# A nanobody on UPF0311 protein OHS58_03500: round-by-round notes

The surface that the binder covers on UPF0311 protein OHS58_03500, a protein from Actinomycetes, is mostly strand, with one loop along its edge. Its middle is nonpolar, built from target residues such as I18, I35, P123, L125 and P130. Charge surrounds that patch: R33 and R129 are basic, E20 and D23 acidic. The loop from F91 to I96 adds an aromatic ring, small residues and exposed backbone.

Target sequence: MTHPELTMELVARLEVLIAEPIDAGVTPAGHRRVIPITGGRVDGPRVTGEVLGIGADWSVVRGDGVAAVTAKYLIRTDDGVVLTVTNPGAFTAPGIVTSPRIEAPEGPYAWLNDAVLVGTLVPLLDGARPRGVSLQFHQVRVK

The binder is a nanobody, a single antibody domain that reaches its target mainly through three loops, CDR1 to CDR3. Residues are numbered sequentially along each chain.

Starting binder sequence: DVQLVESGGGLVQPGGSLRLSCAASESIARYWYMAWYRQGPGEQRELVAVIFQADIIHYADSVKGRFTISRDNAKNMVYLLMSNLRPEDTAVYYCNREDKEPWGQGTQVTVSS

Here is the predicted structure of the unmutated complex.
């Protein structure tokens, strides 16, 4: 038997809007910043809806200088289904790759519960100021 | 109070190069982002380049391909390498963190034949 090839298919493009970070100072985990999530938009092809204005990114800059993030928030799909997103990652150049998990109720989005997802993230800027992040979630499958 | 001190400006001919430095009085590794701005005579301050954690970088269209932002977290330094300079790059250049006060004095770059 040989290892199968993997493919990646785009699931969703997300805009996640943020508010001013809350600086929780230096803790044993590192420098903690909590970045409130205020809303946003999700565009298909597989999930379309809005980011609900509850959630946050629980950012920490570790002692080794690496920023580790974990965002947790909700999506309401255009057809009314609420999805729970947990999206950890670390800022390890070049760029940011995340491992999102999406929890879905029974119904048309239940396949998300078993999906292996990979995310990319870039800042959404107003001048130099981040107003949010742009993400793309891809599903990894065996070919 | 964090202090950001810009240096490395000067007079240069068109096509020339300069390297600007920004020394920070505290750890820059903790900042979400650092940026270079510039302000020409009678103009508003404008973004030149920004570097985020994980070295995600964005450049203004007018400088893309000519300027390079970088940082050294161990030395608390941010740099702007400017190449192929043009008269329109003439400005006072400022570094800043997270678009917050205070702003430093800046460093003058003059591109003149």
């Amino acid at each position: 038997m040989t290892h199968p090839e993997l493919t990646m298919e785009l699931v969703a493009r997300l805009e996640v809007l943020i508010a001013e970070p809350i600086d929780a100072g230096v803790t044993p985990a590192g420098h903690r910043r909590v970045i409130p999530i205020t809303g946003g938009r999700v565009d298909g092809p597989r999930v379309t809806g809005e980011v609900l204005g509850i959630g946050a990114d629980w950012s920490v800059v570790r002692g080794d200088g690496v920023a580790a993030v974990t965002a947790k928030y909700l999506i309401r799909t255009d057809d009314g289904v609420v999805l729970t997103v947990t999206n950890p990652g670390a800022f390890t150049a070049p760029g940011i790759v995340t491992s999102p998990r999406i929890e879905a109720p029974e119904g048309p989005y239940a396949w998300l519960n078993d999906a292996v997802l990979v995310g990319t993230l870039v800042p959404l800027l107003d001048g130099a100021r981040p107003r949010g992040v742009s993400l793309q979630f891809h599903q990894v499958r065996v070919k | 109070d964090v202090q950001l001190v810009e240096s490395g400006g000067g007079l240069v001919q068109p096509g020339g190069s300069l390297r600007l430095s920004c020394a920070a009085s505290e750890s820059i590794a903790r900042y979400w982002y650092m940026a270079w701005y510039r302000q020409g005579p009678g103009e508003q301050r404008e973004l030149v380049a920004v570097i985020f954690q994980a070295d995600i970088i964005h450049y203004a269209d007018s400088v893309k391909g000519r300027f390079t932002i970088s940082r050294d977290n161990a030395k608390n330094m941010v740099y702007l390498l400017m190449s192929n300079l043009r008269p329109e790059d003439t400005a006072v250049y400022y570094c800043n963190r997270e678009d917050k006060e205070p702003w430093g004095q800046g460093t003058q770059v003059t591109v003149s034949s």

Everything said here about binding, structures and outcomes alike, comes from computed predictions and not from measurements.

In the starting model, binder W32 and Y33 (CDR1) and F52 and I56 (CDR2) cover the nonpolar middle. In CDR3, binder E98 forms a salt bridge with target R33, and K100 forms one with target E20. This is the first working design. Each round changes the current working design, and a replacement is carried forward only if the result is superior by the score.

## 1. I56->F

I56 sits in CDR2, where its branched side chain rests against target I96 and P123. The replacement swaps it for a larger, aromatic phenylalanine. By the score the two are level, and the working design keeps I56. F56 still covers I96 and P123 and adds G95. Probably one nonpolar side chain simply stands in for another here, with the extra size buying little.

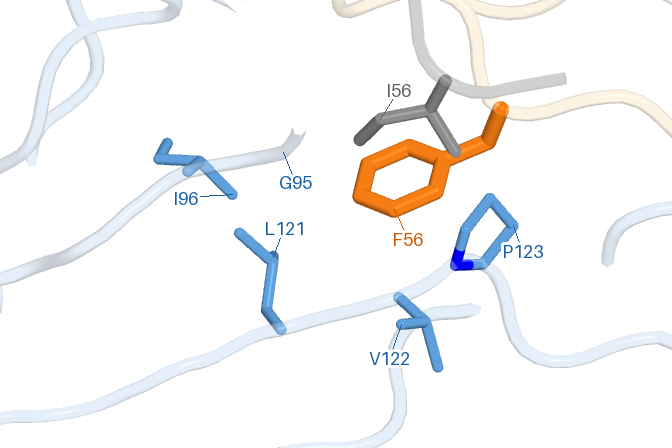
Close-up of I56->F, with the old side chain in gray, the new one in orange and target residues G95, I96, L121, V122 and P123 in blue. These views use one predicted model apiece and draw its polar contacts as dashes; some don't hold up in repeat predictions, and the text doesn't count them.

## 2. A54->G/D99->E

A54, in CDR2, touches target F91. D99, in CDR3, only grazes target R129. This round trims the first to glycine and lengthens the second by one carbon. The pair is superior by the score and becomes the working design. G54 now pairs backbone to backbone with target G95, while E99 forms a salt bridge with R129. A longer acid plausibly reaches the arginine more easily, but the two replacements came together, so neither can claim the gain.

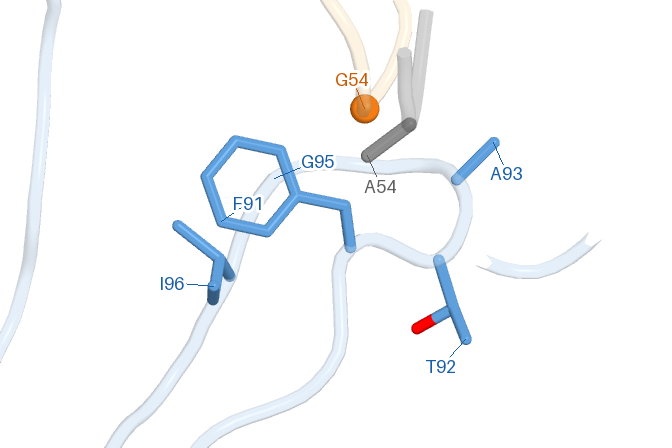
Close-up of A54->G beside target residues F91, T92, A93, G95 and I96.

## 3. Y33->V

Y33 is a CDR1 residue whose ring lies on target P130. Valine is much smaller and has no hydroxyl. The replacement is expected to help, and V33 joins the working design. It touches both A128 and P130 on the target, and neighboring W32 shifts to reach target I35 and F91. A likely reason is that valine, being wholly nonpolar, has no polar group to bury against these nonpolar residues.

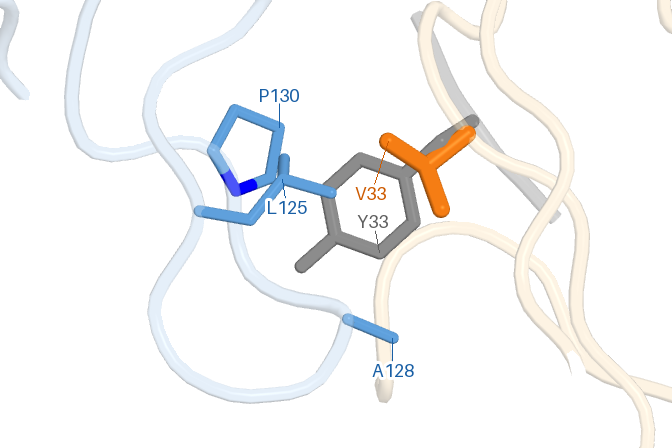
Close-up of Y33->V beside target residues L125, A128 and P130.

## 4. E99->D

This round takes E99 back to the shorter aspartate, now with G54 and V33 in place. E99 lies along target A128 and R129 and holds its salt bridge with R129. The score barely separates the two versions, and E99 stays. D99 keeps the same neighbors and the same salt bridge, so the negative charge seems to matter more here than the length of the side chain carrying it.

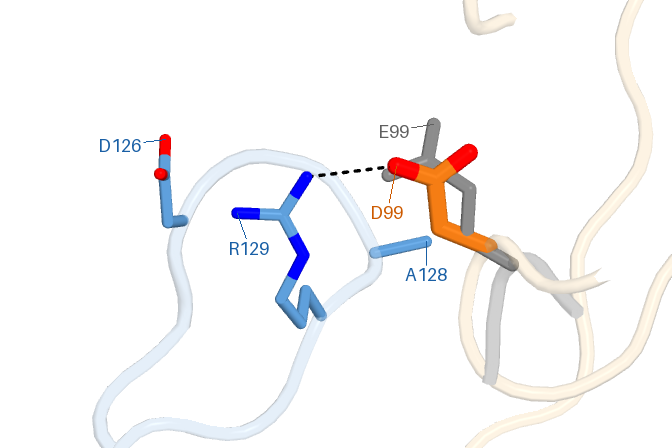
Close-up of E99->D beside target residues D126, A128 and R129.

## 5. Q53->R

Q53, in CDR2, is polar but uncharged and lies against the ring of target F91. Arginine is longer and positively charged. It is inferior by the score, so Q53 remains. R53 stays on F91 and gains a hydrogen bond to target S59, yet W32 loses its contact with F91 and I56 loses V122. One hydrogen bond may not repay the cost of stripping water from a full charge.

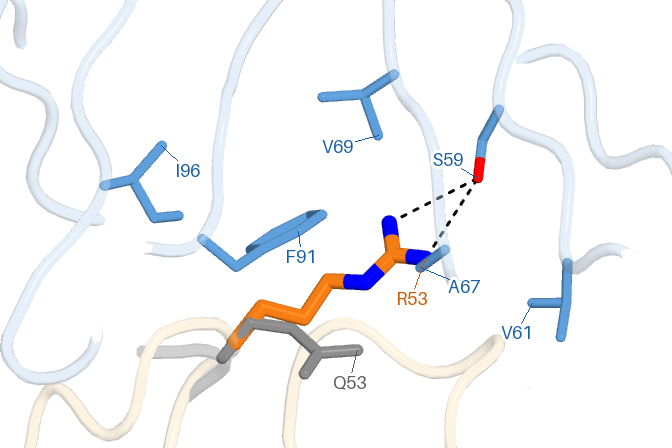
Close-up of Q53->R beside target residues S59, V61, A67, V69, F91 and I96.

## 6. Y31->N

Y31 is a CDR1 residue at the margin of the interface, with only a faint touch on target R33. Asparagine is smaller and loses the aromatic ring. The replacement is expected to hurt, and by a wide margin; Y31 is kept. N31 has the same faint touch on R33, so the contacts do not explain the drop.

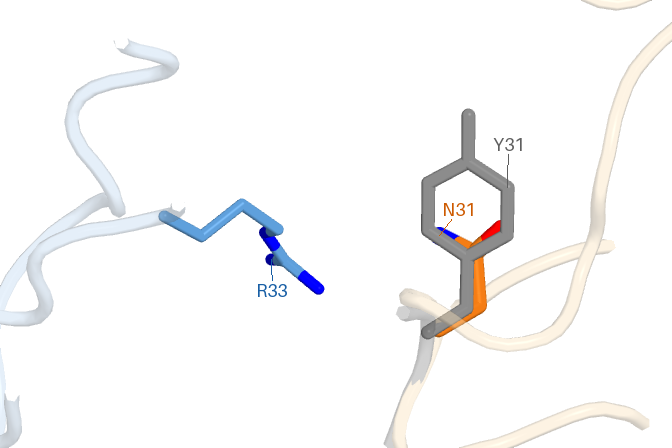
Close-up of Y31->N beside target residue R33.

## 7. A35->L/F52->A

A35, at the end of CDR1, hardly meets target A128. F52, in CDR2, is a major contact, its ring covering target I96, L121 and P123. One replacement adds bulk and the other removes it. Together they are far inferior by the score, and the working design is unchanged. L35 now presses on A128, A52 keeps only P123, and the salt bridge between E99 and target R129 is gone. Losing the large ring from a nonpolar patch is a plausible cause, though L35 could share the blame.

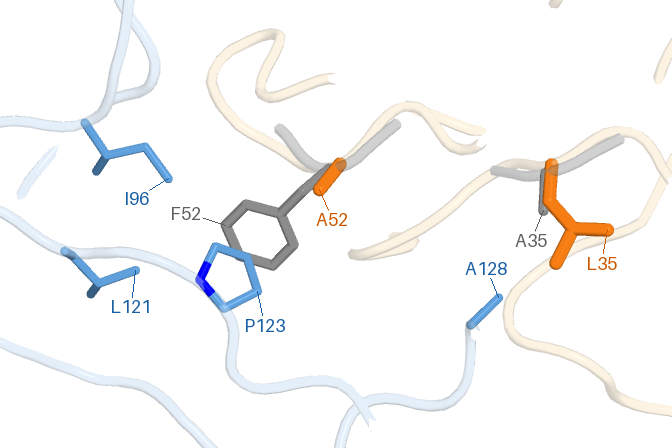
Close-up of F52->A and A35->L beside target residues I96, L121, P123 and A128.

## 8. I56->L/E98->R

I56 rests on target V122 and P123. E98, in CDR3, forms a salt bridge with target R33 and also lies on P130. Leucine is a modest change of shape, whereas arginine reverses a charge. The score falls steeply, and both original residues stay. The model does not settle on a reliable placement, so no new contacts can be read from it. Like charges repel, so R98 facing R33 is the natural suspect, but the round does not separate it from L56.

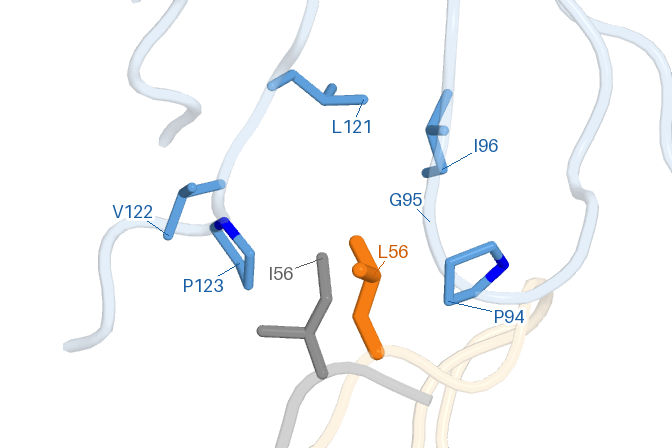
Close-up of I56->L beside target residues P94, G95, I96, L121, V122 and P123.

## 9. R30->W/H58->S

R30, in CDR1, forms a salt bridge with target D23, lies against H31 and R33, and hydrogen-bonds to R33 through its own backbone. H58, in CDR2, has no lasting contact with the target in the current model. Tryptophan and serine replace them. The pair is superior by the score, and both are carried forward. W30 gives up the salt bridge but still covers D23, H31 and R33 and keeps the backbone hydrogen bond. Removing a positive charge beside R33 may help. S58 also lacks a lasting contact, and its share is unknown.

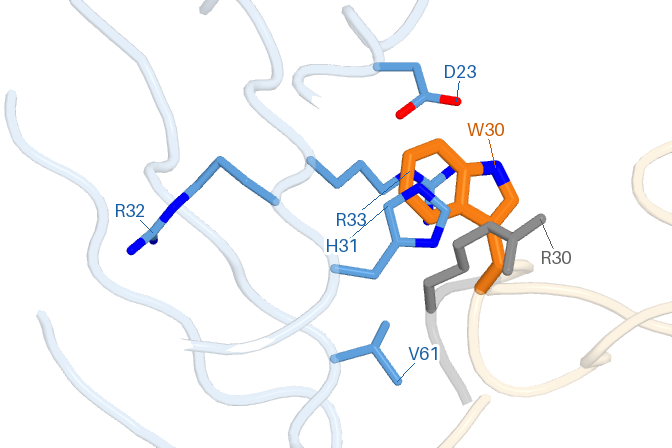
Close-up of R30->W beside target residues D23, H31, R32, R33 and V61.

## 10. V33->L

V33 touches target A128 and P130. Leucine is just as nonpolar and one carbon longer. It is far inferior by the score, so the working design retains V33. L33 actually gains a contact, with target L125, while F52 loses F91. The contacts leave the size of the fall unexplained, and bulk alone is a poor answer, since the larger Y33 was workable in earlier designs.

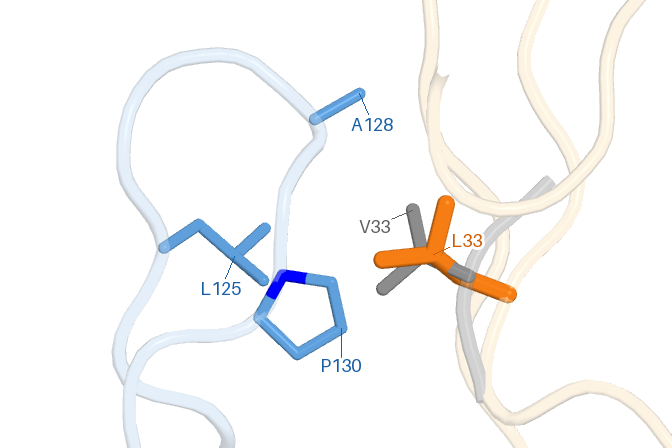
Close-up of V33->L beside target residues L125, A128 and P130.

## 11. V33->P/I56->L

The same V33 is now replaced by proline, along with I56, which covers target I96, V122 and P123. This combination is expected to hurt badly, and neither replacement is kept. P33 holds only P130 and L56 only V122; the backbone pairing of G54 with target G95 also disappears. Proline's rigid ring may disturb the CDR1 backbone, but L56 arrived with it and cannot be cleared.

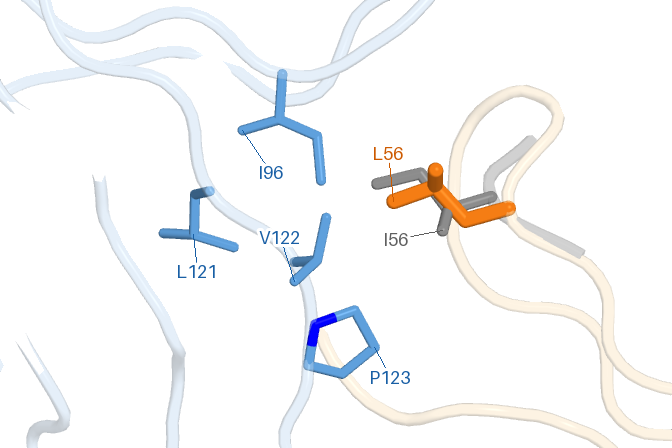
Close-up of I56->L beside target residues I96, L121, V122 and P123.

## 12. A35->P/G54->R

A35 still only brushes target A128, while G54 pairs through its backbone with target G95. Proline and arginine take their places. The result is far inferior by the score, and the working design stands. P35 lies on A128, and R54 reaches T92 and A93, with its side chain hydrogen-bonded to the backbone of T92. These added contacts do not rescue the design. Proline's stiffness is one possible cause, but the round cannot tell it from the effect of R54.

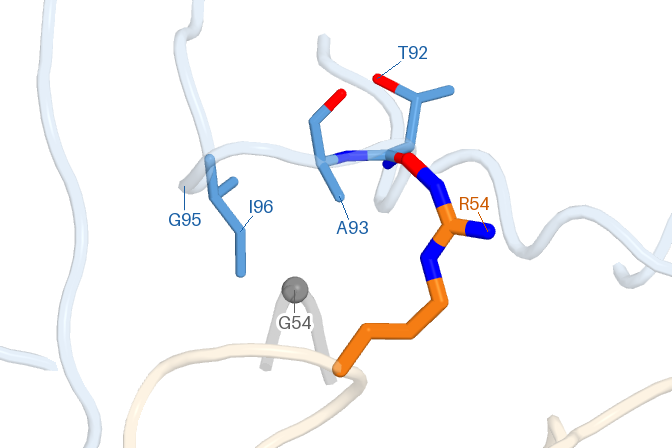
Close-up of G54->R beside target residues T92, A93, G95 and I96.

## 13. E98->D/E99->D

Both CDR3 glutamates are shortened here. E98 bridges to target R33 and lies on P130; E99 bridges to target R129. The double replacement is inferior by the score, and both glutamates stay. D98 keeps P130 and D99 lies along A128 and R129, but neither salt bridge survives. Aspartate is probably too short at 98 to hold R33. Since E99->D alone made little difference earlier, position 98 is the likelier source of the loss, though not a proven one.

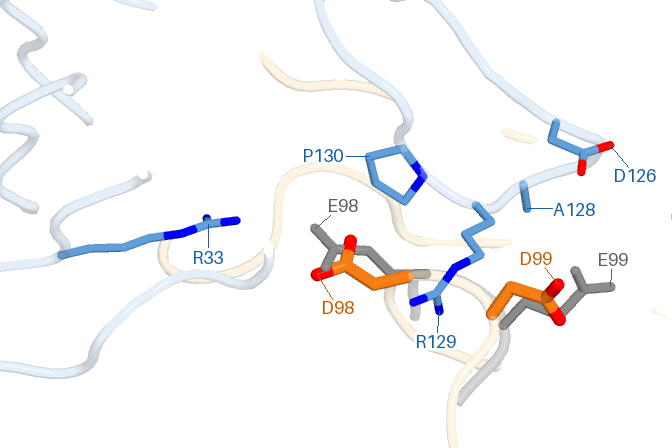
Close-up of E98->D and E99->D beside target residues R33, D126, A128, R129 and P130.

## 14. G54->Y/D55->E

G54 keeps its backbone pairing with target G95, and its neighbor D55 lies against target A93. Tyrosine adds a large ring, and glutamate extends the acid. The score is essentially unmoved, so G54 and D55 remain. Y54 spreads over target T92, A93 and P94 in place of the backbone pairing, while E55 has only slight contact with P94 and G95. The ring's new contacts may offset what is lost, including W32's hold on I18 and P130.

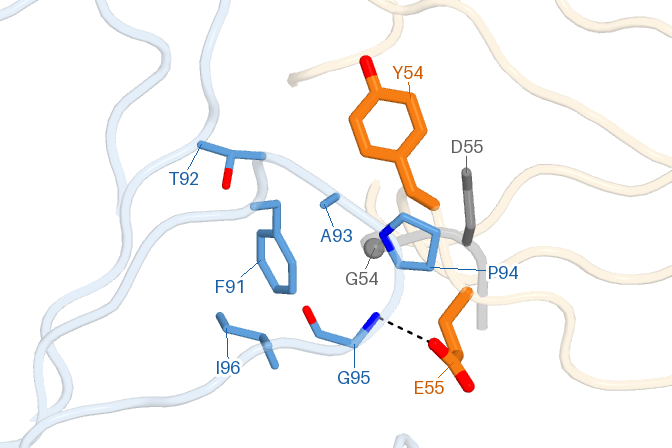
Close-up of G54->Y and D55->E beside target residues F91, T92, A93, P94, G95 and I96.

## 15. G54->D

G54 is tested once more, this time alone, with its backbone still paired to target G95. Aspartate brings a negative charge right beside D55. It is far inferior by the score, and G54 is kept. D54 finds no lasting contact, and D55 lets go of target A93. Two neighboring acids probably repel each other, with no basic partner for D54 to compensate.

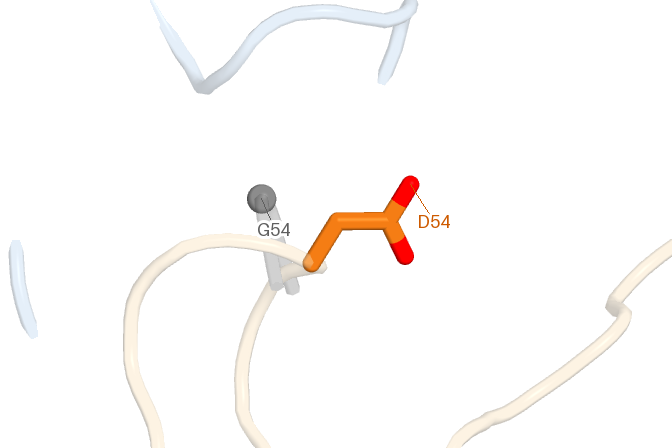
Close-up of G54->D, with the old binder laid onto the new pose; no target residue is close enough to be drawn.

## The resulting design

The best design overall is the working design from round 9, which carries R30->W, Y33->V, A54->G, H58->S and D99->E. It is superior to the starting binder by a wide margin by the score, and its interface is predicted with confidence.

Final binder sequence: DVQLVESGGGLVQPGGSLRLSCAASESIAWYWVMAWYRQGPGEQRELVAVIFQGDIISYADSVKGRFTISRDNAKNMVYLLMSNLRPEDTAVYYCNREEKEPWGQGTQVTVSS

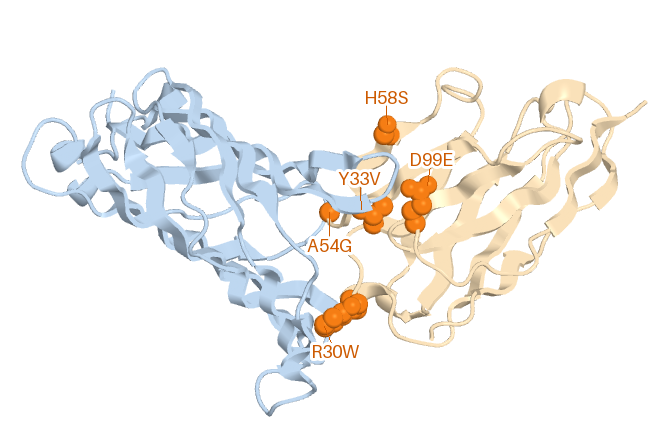
The whole final complex, with the target in pale blue, the binder in pale orange and the side chains that differ from the start as orange spheres.

## What this target wants from a binder

The predictions favor a nonpolar core. Binder W32, never replaced here, spans target I18, I35, F91, P130 and V133, and F52 covers F91, I96, L121 and P123. An aromatic side chain looks right at 52, though its only test also changed A35. At 33, compact valine is favored over tyrosine and clearly over leucine; proline failed only in company. Isoleucine suits 56, where phenylalanine does equally well, and leucine never had a trial of its own.

Around that core, charge should be matched. An acid at 98 faces target R33, with glutamate apparently better than aspartate, and an acid of either length serves at 99 against R129. K100 meets target E20 but was never varied. Arginine at 98 is best avoided, on chemistry more than on clean evidence.

Along the F91 to I96 loop, glycine at 54 allows backbone pairing with G95. Tyrosine there is tolerated alongside D55->E, aspartate is strongly disfavored, and arginine is doubtful. Uncharged glutamine is preferred to arginine at 53. Tryptophan at 30 looks favorable, although it arrived with H58->S. Y31 deserves to be left alone, even though its contacts do not show why.